# Reading a Binder Interface, One Replacement at a Time

The target is a condensation domain-containing protein from Actinomycetes, and the sequence shown may be one domain of it.

Target sequence: MLPLTTFDRVELTASQRGNWVARKLAPESSVFCAGQLIWLDGPVDPALFASSVSAVFAETDALRVRFGDDDGVPFQYVDTTTTLSTKIVDIGHGDDQIRVLARGQLTAAPAASAGEPTTNSTLVRRENGTWAWILITDILLVDGYSISLFIRRVAEVY

Starting binder sequence: SEEEEEELEMLLEELKNALKKGEITPEEVKGILKQLLEFAKEGNKTFVEKTPNVTFRIQWIGLDGEMIEMVEEFYEELEEEE

Every structure here is a computed model, and every verdict on binding comes from a predicted interface score, not from a measurement.

## The binder's strands beside the target's strands

What happens with valine in place of Ile58, in the middle of the binder's second strand?

The mutant scores level with the incumbent, which here is the starting design. An incumbent gives way only to a mutant that ranks better, so Ile58 stays. Ile58 packs against the target's Gln36, Ile38 and Ile151, and valine touches the same three. Valine is slightly smaller but just as greasy, which probably explains the tie.

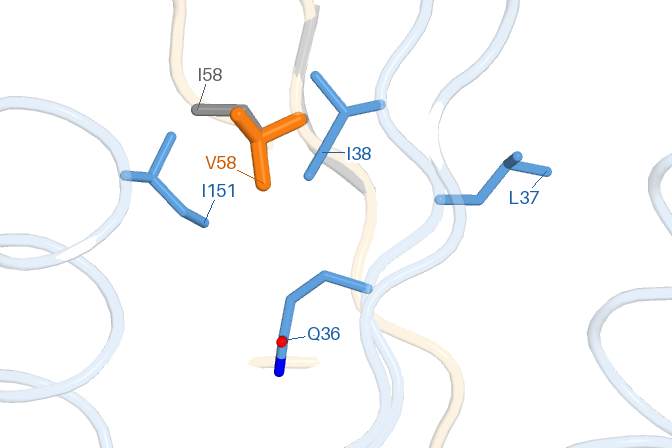
Valine in place of Ile58, with the old side chain in gray, the new one in orange and the target's Gln36, Leu37, Ile38 and Ile151 in blue. Only one of the repeated predictions is pictured each time, with dashes for its possible hydrogen bonds; the text counts only contacts that most of the models share.

What if two strand residues change together, with serine in place of Glu49 and proline in place of Arg57?

This mutant ranks worse. In the incumbent, Glu49 forms a salt bridge with the target's Arg152, and Arg57 forms one with the target's Asp41 while its backbone hydrogen-bonds with Trp39. Serine touches only Ala155, and proline keeps only packing on Trp39. Neither newcomer carries a charge, so the loss of two salt bridges likely hurts, though the pair can't show which replacement matters more.

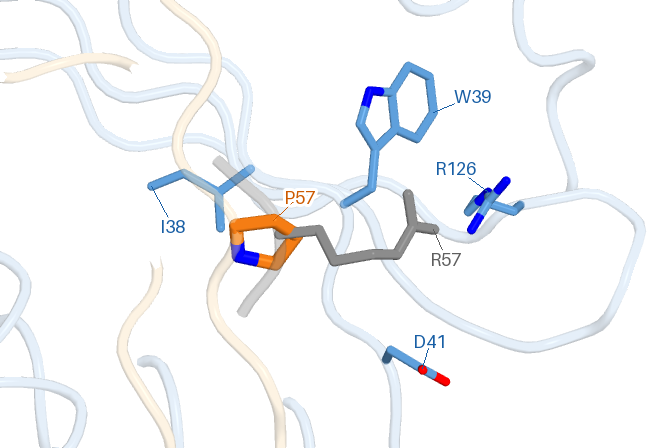
Proline in place of Arg57, with the target's Ile38, Trp39, Asp41 and Arg126.

Can tryptophan in place of Phe56, also on the second strand, do the same job?

It is predicted to be harmless, neither gaining nor losing ground. Phe56 sits among the target's Ile38, Leu40, Phe49, Trp133, Ile151 and Ala155. Tryptophan keeps all of these and adds Val154, while the binder's Thr51 and Arg57 each lose a packing contact nearby. One large aromatic group replaces another, which may be why little changes.

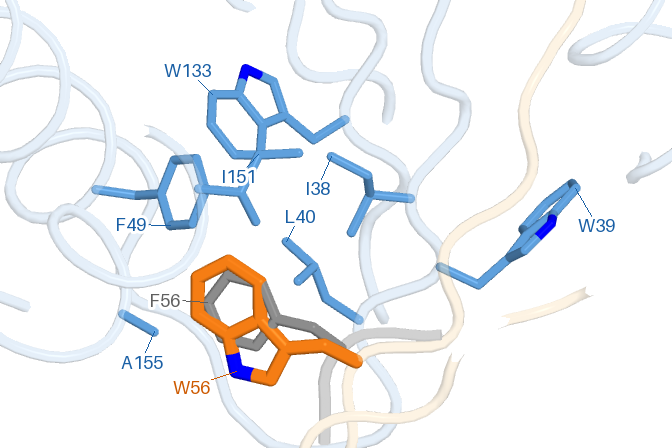
Tryptophan in place of Phe56, with the target's Ile38, Trp39, Leu40, Phe49, Trp133, Ile151 and Ala155.

Does leucine in place of Gln59 matter, further along the same strand?

The mutant ranks about the same as the incumbent. Gln59 makes a side-chain hydrogen bond to the target's Trp39, and leucine, being nonpolar, cannot. The backbone pairing with the target's Leu37 survives, however, and that may be the more important part of this position's work.

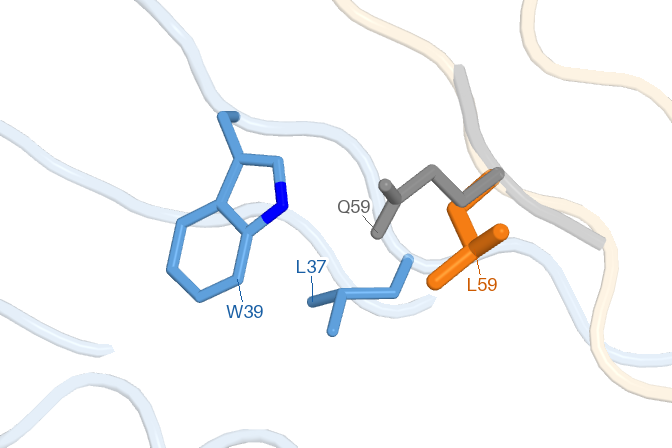
Leucine in place of Gln59, with the target's Leu37 and Trp39.

## Helices, loop and strand end

What follows from tyrosine in place of Glu7 on helix 1, together with glycine in place of Phe39 on helix 2?

The pair is predicted to destabilize the complex. Glu7 hydrogen-bonds to the target's Ser30, while tyrosine only grazes Ser29 and Ser30. Phe39 packs against Ile139, Asp143, Gly144 and Ile147 of the target, and glycine makes no lasting contact there. Glycine has no side chain to fill that space, a plausible cause, but the two effects can't be separated.

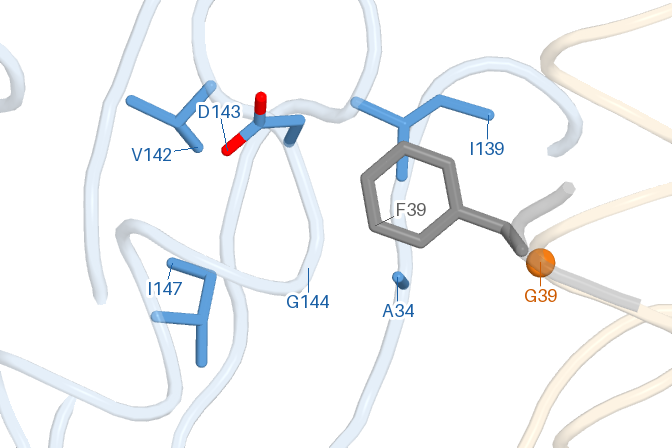
Glycine in place of Phe39, with the target's Ala34, Ile139, Val142, Asp143, Gly144 and Ile147.

Is asparagine in place of Glu23 tolerated, in the loop between the helices?

It makes no real difference to the predicted ranking. Residue 23 meets the target through its own backbone, which hydrogen-bonds to Arg17 before and after the change. The side chain makes no listed contact in either case, so its identity seems to matter little.

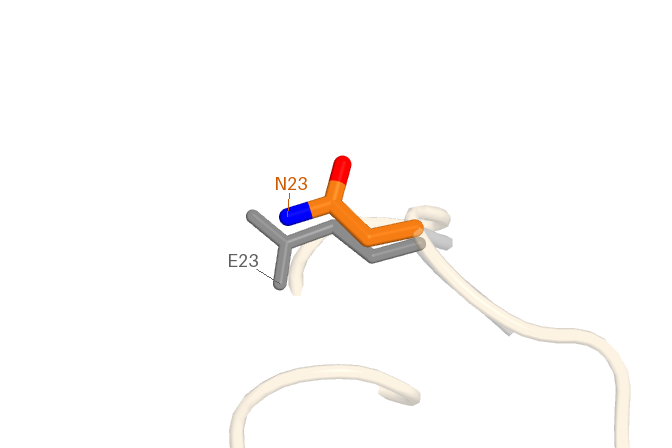
Asparagine in place of Glu23, where no target residue is close enough to be drawn.

Does a bigger side chain help at the end of the second strand, with phenylalanine in place of Ile61?

The mutant again ranks level with the incumbent. Ile61 packs on the target's Gly35 and Ala102, and its backbone pairs with Gly35. Phenylalanine keeps all this and also reaches Gln36, Leu37, Arg103, Leu106 and Ile136. The contacts don't explain why so much added packing brings no predicted gain. It is a useful reminder that more contact is not automatically better.

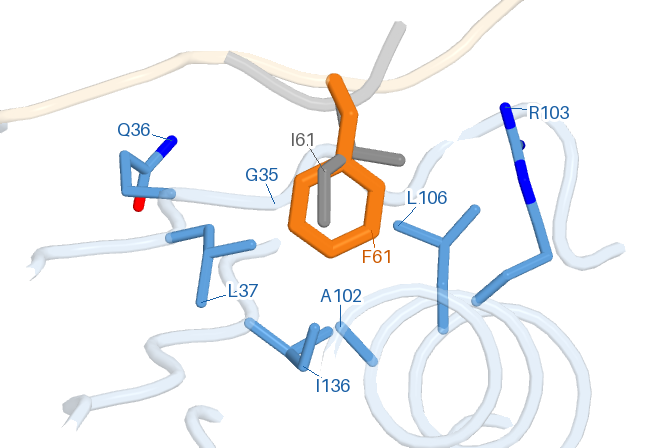
Phenylalanine in place of Ile61, with the target's Gly35, Gln36, Leu37, Ala102, Arg103, Leu106 and Ile136.

## Two helices over Arg17, Gly18 and Val31

What do two acids do in the middle of helix 2, with aspartate in place of both Ile32 and Gln35?

This mutant scores far below the incumbent. Ile32 packs on the target's Gly18 and Ala22, and Gln35 hydrogen-bonds to the backbone of Ile139. The aspartates do find polar partners, Asn19 and Ser15, but the binder's Leu11 and Leu36 both lose the target's Val31. Placing charge where a greasy side chain had been is a likely cost, although the double change leaves each share unknown.

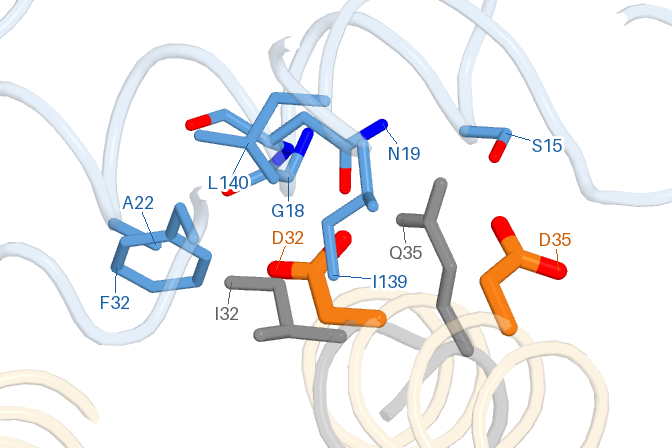
Aspartate in place of Ile32 and of Gln35, with the target's Ser15, Gly18, Asn19, Ala22, Phe32, Ile139 and Leu140.

How much does helix 1 rely on Glu14, if serine takes its place?

Very little, it seems: the replacement is predicted to be harmless. Glu14 lies against the target's Leu25, and the shorter serine scarcely reaches it. A charged side chain beside a greasy one probably contributes little to begin with.

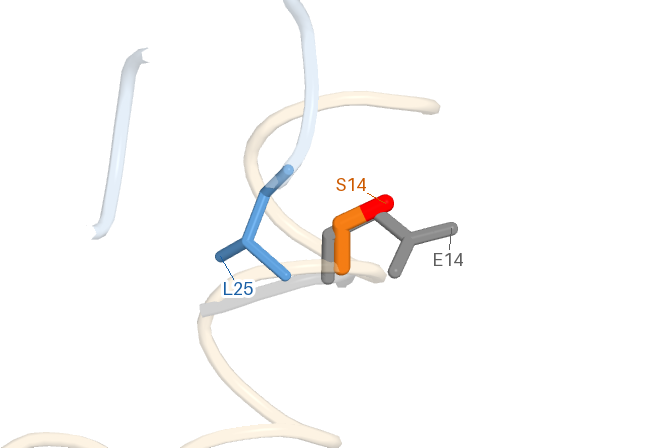
Serine in place of Glu14, with the target's Leu25.

What about isoleucine in place of Glu28, near the start of helix 2?

The change is predicted to weaken binding. Glu28 forms a salt bridge with the target's Arg17 and packs on Arg17 and Gly18. Isoleucine keeps only a faint touch on Gly18. It has no charge to offer Arg17, which is the likely reason for the drop.

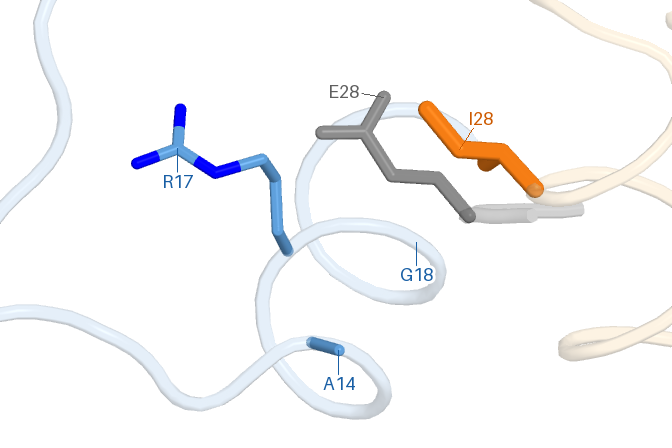
Isoleucine in place of Glu28, with the target's Ala14, Arg17 and Gly18.

Does phenylalanine in place of Leu8 improve the helix 1 contact?

No, the mutant ranks worse. Both side chains pack on the target's Val31, so the direct contact persists. Elsewhere, the binder's Glu7 loses its hydrogen bonds to the target's Ser30. The bulkier ring may disturb its surroundings, though the contacts show only the loss and not its cause.

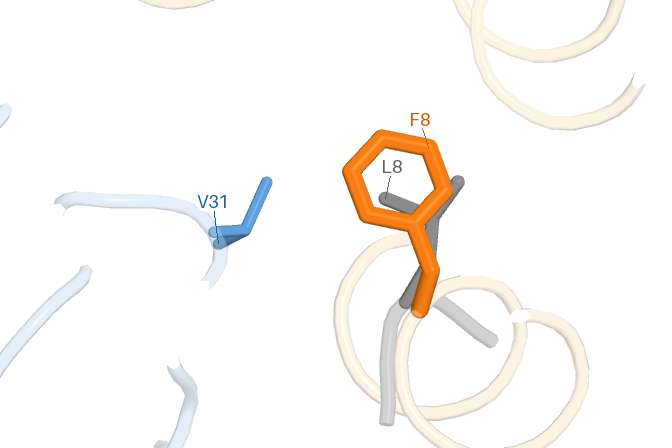
Phenylalanine in place of Leu8, with the target's Val31.

Can arginine in place of Glu28 work, given its longer reach?

It is predicted to be harmful. Arginine still packs on the target's Arg17 and Gly18, but the salt bridge has become two positive charges side by side. That repulsion is the probable problem.

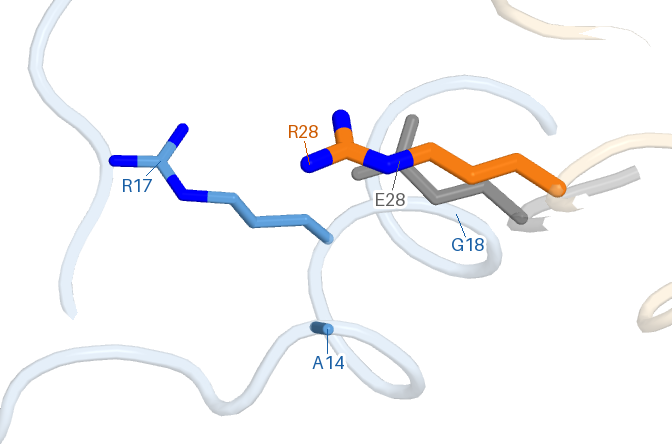
Arginine in place of Glu28, with the target's Ala14, Arg17 and Gly18.

What if helix 1 takes tryptophan in place of Leu8 and isoleucine in place of Leu11?

The pair scores below the incumbent. Both newcomers hold the contacts of the leucines they replace, with Val31 for residue 8 and with Val31 and Phe32 for residue 11. The one listed loss is packing between the binder's Leu36 and the target's Val31. Tryptophan's bulk may again be poorly suited to position 8, but isoleucine's part remains untested on its own.

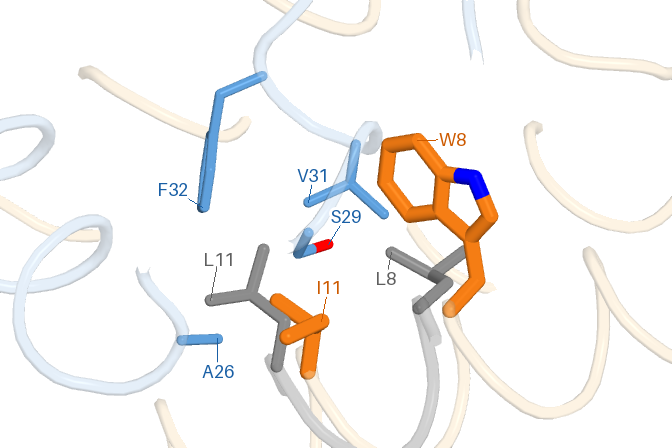
Tryptophan in place of Leu8 and isoleucine in place of Leu11, with the target's Ala26, Ser29, Val31 and Phe32.

Does asparagine in place of Gly31, on helix 2, have any effect?

Yes, the mutant ranks better and becomes the incumbent, so Asn31 is carried forward. Gly31 has no steady contact with the target, and asparagine merely brushes Ser15. Meanwhile the binder's Gln35 loses its hydrogen bond to the backbone of Ile139. These contacts do not explain the predicted gain.

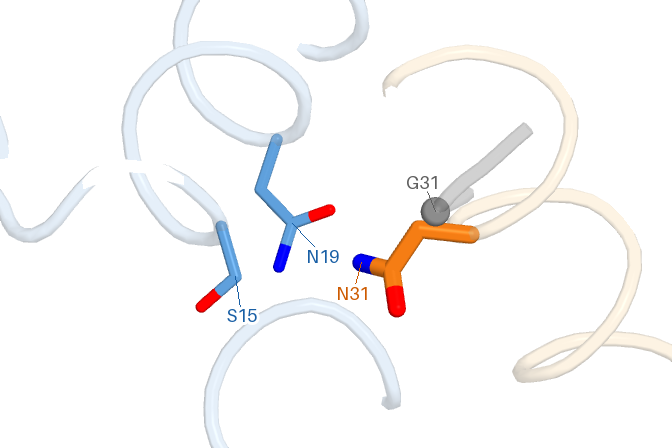
Asparagine in place of Gly31, with the target's Ser15 and Asn19.

With Asn31 in place, does phenylalanine in place of Glu28 succeed?

The mutant is predicted to destabilize the complex, and Glu28 remains. Phenylalanine gains packing on the target's Asn19 and Ala22 and keeps Gly18, yet the salt bridge with Arg17 is gone. Several neighboring hydrogen bonds go too, including the one from the backbone of the binder's Glu23 to Arg17. As with the other replacements here, losing the negative charge opposite Arg17 is the likeliest cost.

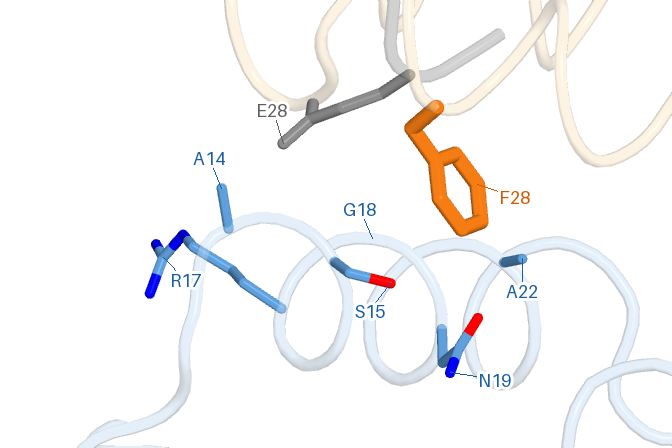
Phenylalanine in place of Glu28, with the target's Ala14, Ser15, Arg17, Gly18, Asn19 and Ala22.

## The far end of helix 2, and back to the second strand

What does arginine in place of Glu42 do, near the end of helix 2?

It is predicted to strengthen binding, and Arg42 joins Asn31 in the incumbent. Glu42 has no steady contact with the target, whereas arginine packs on Gly144. Its longer side chain may simply reach farther. The binder's Ile61 gives up packing on Leu37, evidently a tolerable loss.

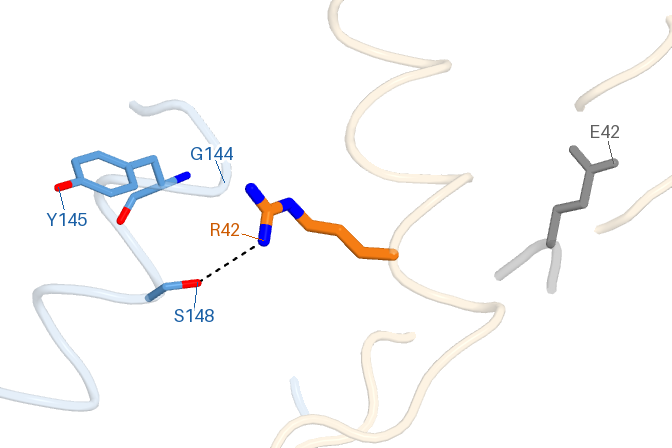
Arginine in place of Glu42, with the old binder laid onto the new pose and the target's Gly144, Tyr145 and Ser148 drawn.

What comes of aspartate in place of Glu23 in the loop, paired with leucine in place of Phe56 on the second strand?

The double mutant scores above the incumbent, so Asp23 and Leu56 are both carried forward. The backbone of residue 23 still hydrogen-bonds to the target's Arg17. Leucine keeps Ile38, Leu40 and Ala155 but gives up Phe49 and Trp133. Nearby, the binder's Thr51 and Asn53 gain hydrogen bonds to the backbones of the target's Ala155 and Tyr158. Those gains may help, but neither replacement can claim the credit alone.

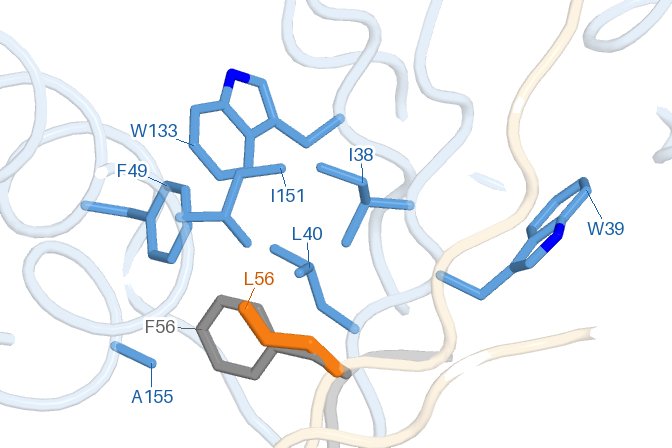
Leucine in place of Phe56, with the target's Ile38, Trp39, Leu40, Phe49, Trp133, Ile151 and Ala155.

Does leucine in place of Gln59 fare any differently in this new setting?

It does not: the mutant ties with the incumbent, as it did in the original design. The hydrogen bond to the target's Trp39 disappears, and the backbone pairing with Leu37 holds. The side-chain bond seems to be worth little in the prediction.

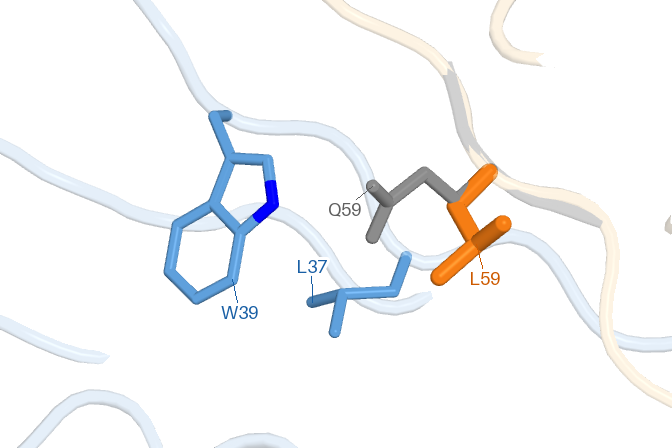
Leucine in place of Gln59 in the updated binder, with the target's Leu37 and Trp39.

And histidine in place of Gln59, which is polar and aromatic?

This too leaves the ranking essentially unchanged. Histidine doesn't recover the bond to Trp39, and the backbone pairing with Leu37 again persists. Since a greasy and a polar replacement behave alike, the backbone is probably what counts here.

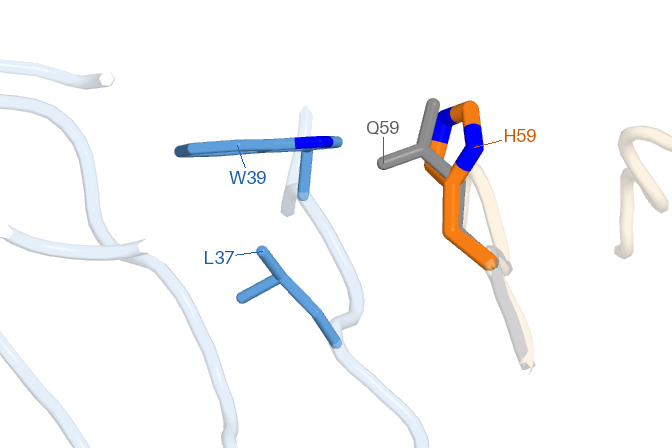
Histidine in place of Gln59, with the target's Leu37 and Trp39.

## The best design and what this target wants

The overall best is the incumbent carrying Asp23, Asn31, Arg42 and Leu56, which is predicted to rank far better than the starting design.

Final binder sequence: SEEEEEELEMLLEELKNALKKGDITPEEVKNILKQLLEFAKRGNKTFVEKTPNVTLRIQWIGLDGEMIEMVEEFYEELEEEE

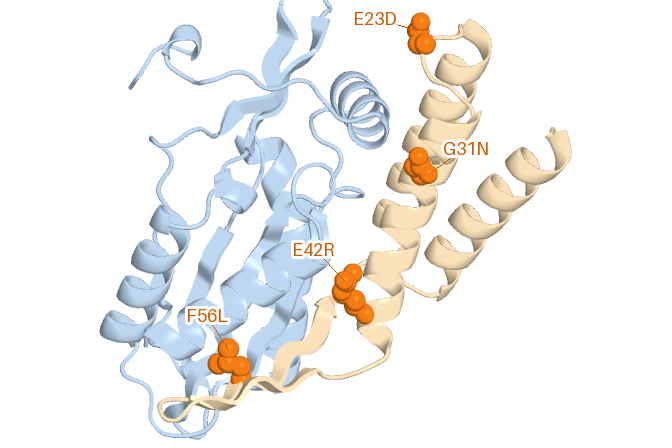
The whole final complex, with the target in pale blue, the binder in pale orange and the side chains that differ from the start as orange spheres.

The predictions favor a binder that lays a strand along the target's Gly35 to Asp41 and covers Arg17, Gly18 and Val31 with two helices. On the strand, position 58 suits a medium-sized greasy side chain, either isoleucine or valine. Position 56 accepts phenylalanine or tryptophan equally, and leucine appears there in the best design, though it arrived together with Asp23. Position 59 tolerates varied side chains as long as its backbone pairing remains.

On the helices, the clearest lesson is to keep a negative charge at position 28, facing the target's Arg17: greasy, aromatic and positive replacements all score worse. Leucine is favored at position 8 over phenylalanine, and probably over tryptophan, which was tried only alongside another change. Arginine is preferred to glutamate at position 42, and asparagine to glycine at position 31, for reasons the contacts leave open.

Some advice rests on paired changes and deserves more caution. It seems wise to keep Glu49 and Arg57 for their salt bridges, to keep Glu7 and Phe39, and to avoid putting acids at positions 32 and 35 together. Positions 14, 23 and 61 look forgiving. Extra bulk at 61 adds contacts without a predicted benefit, so contact alone is a poor guide to what will rank better.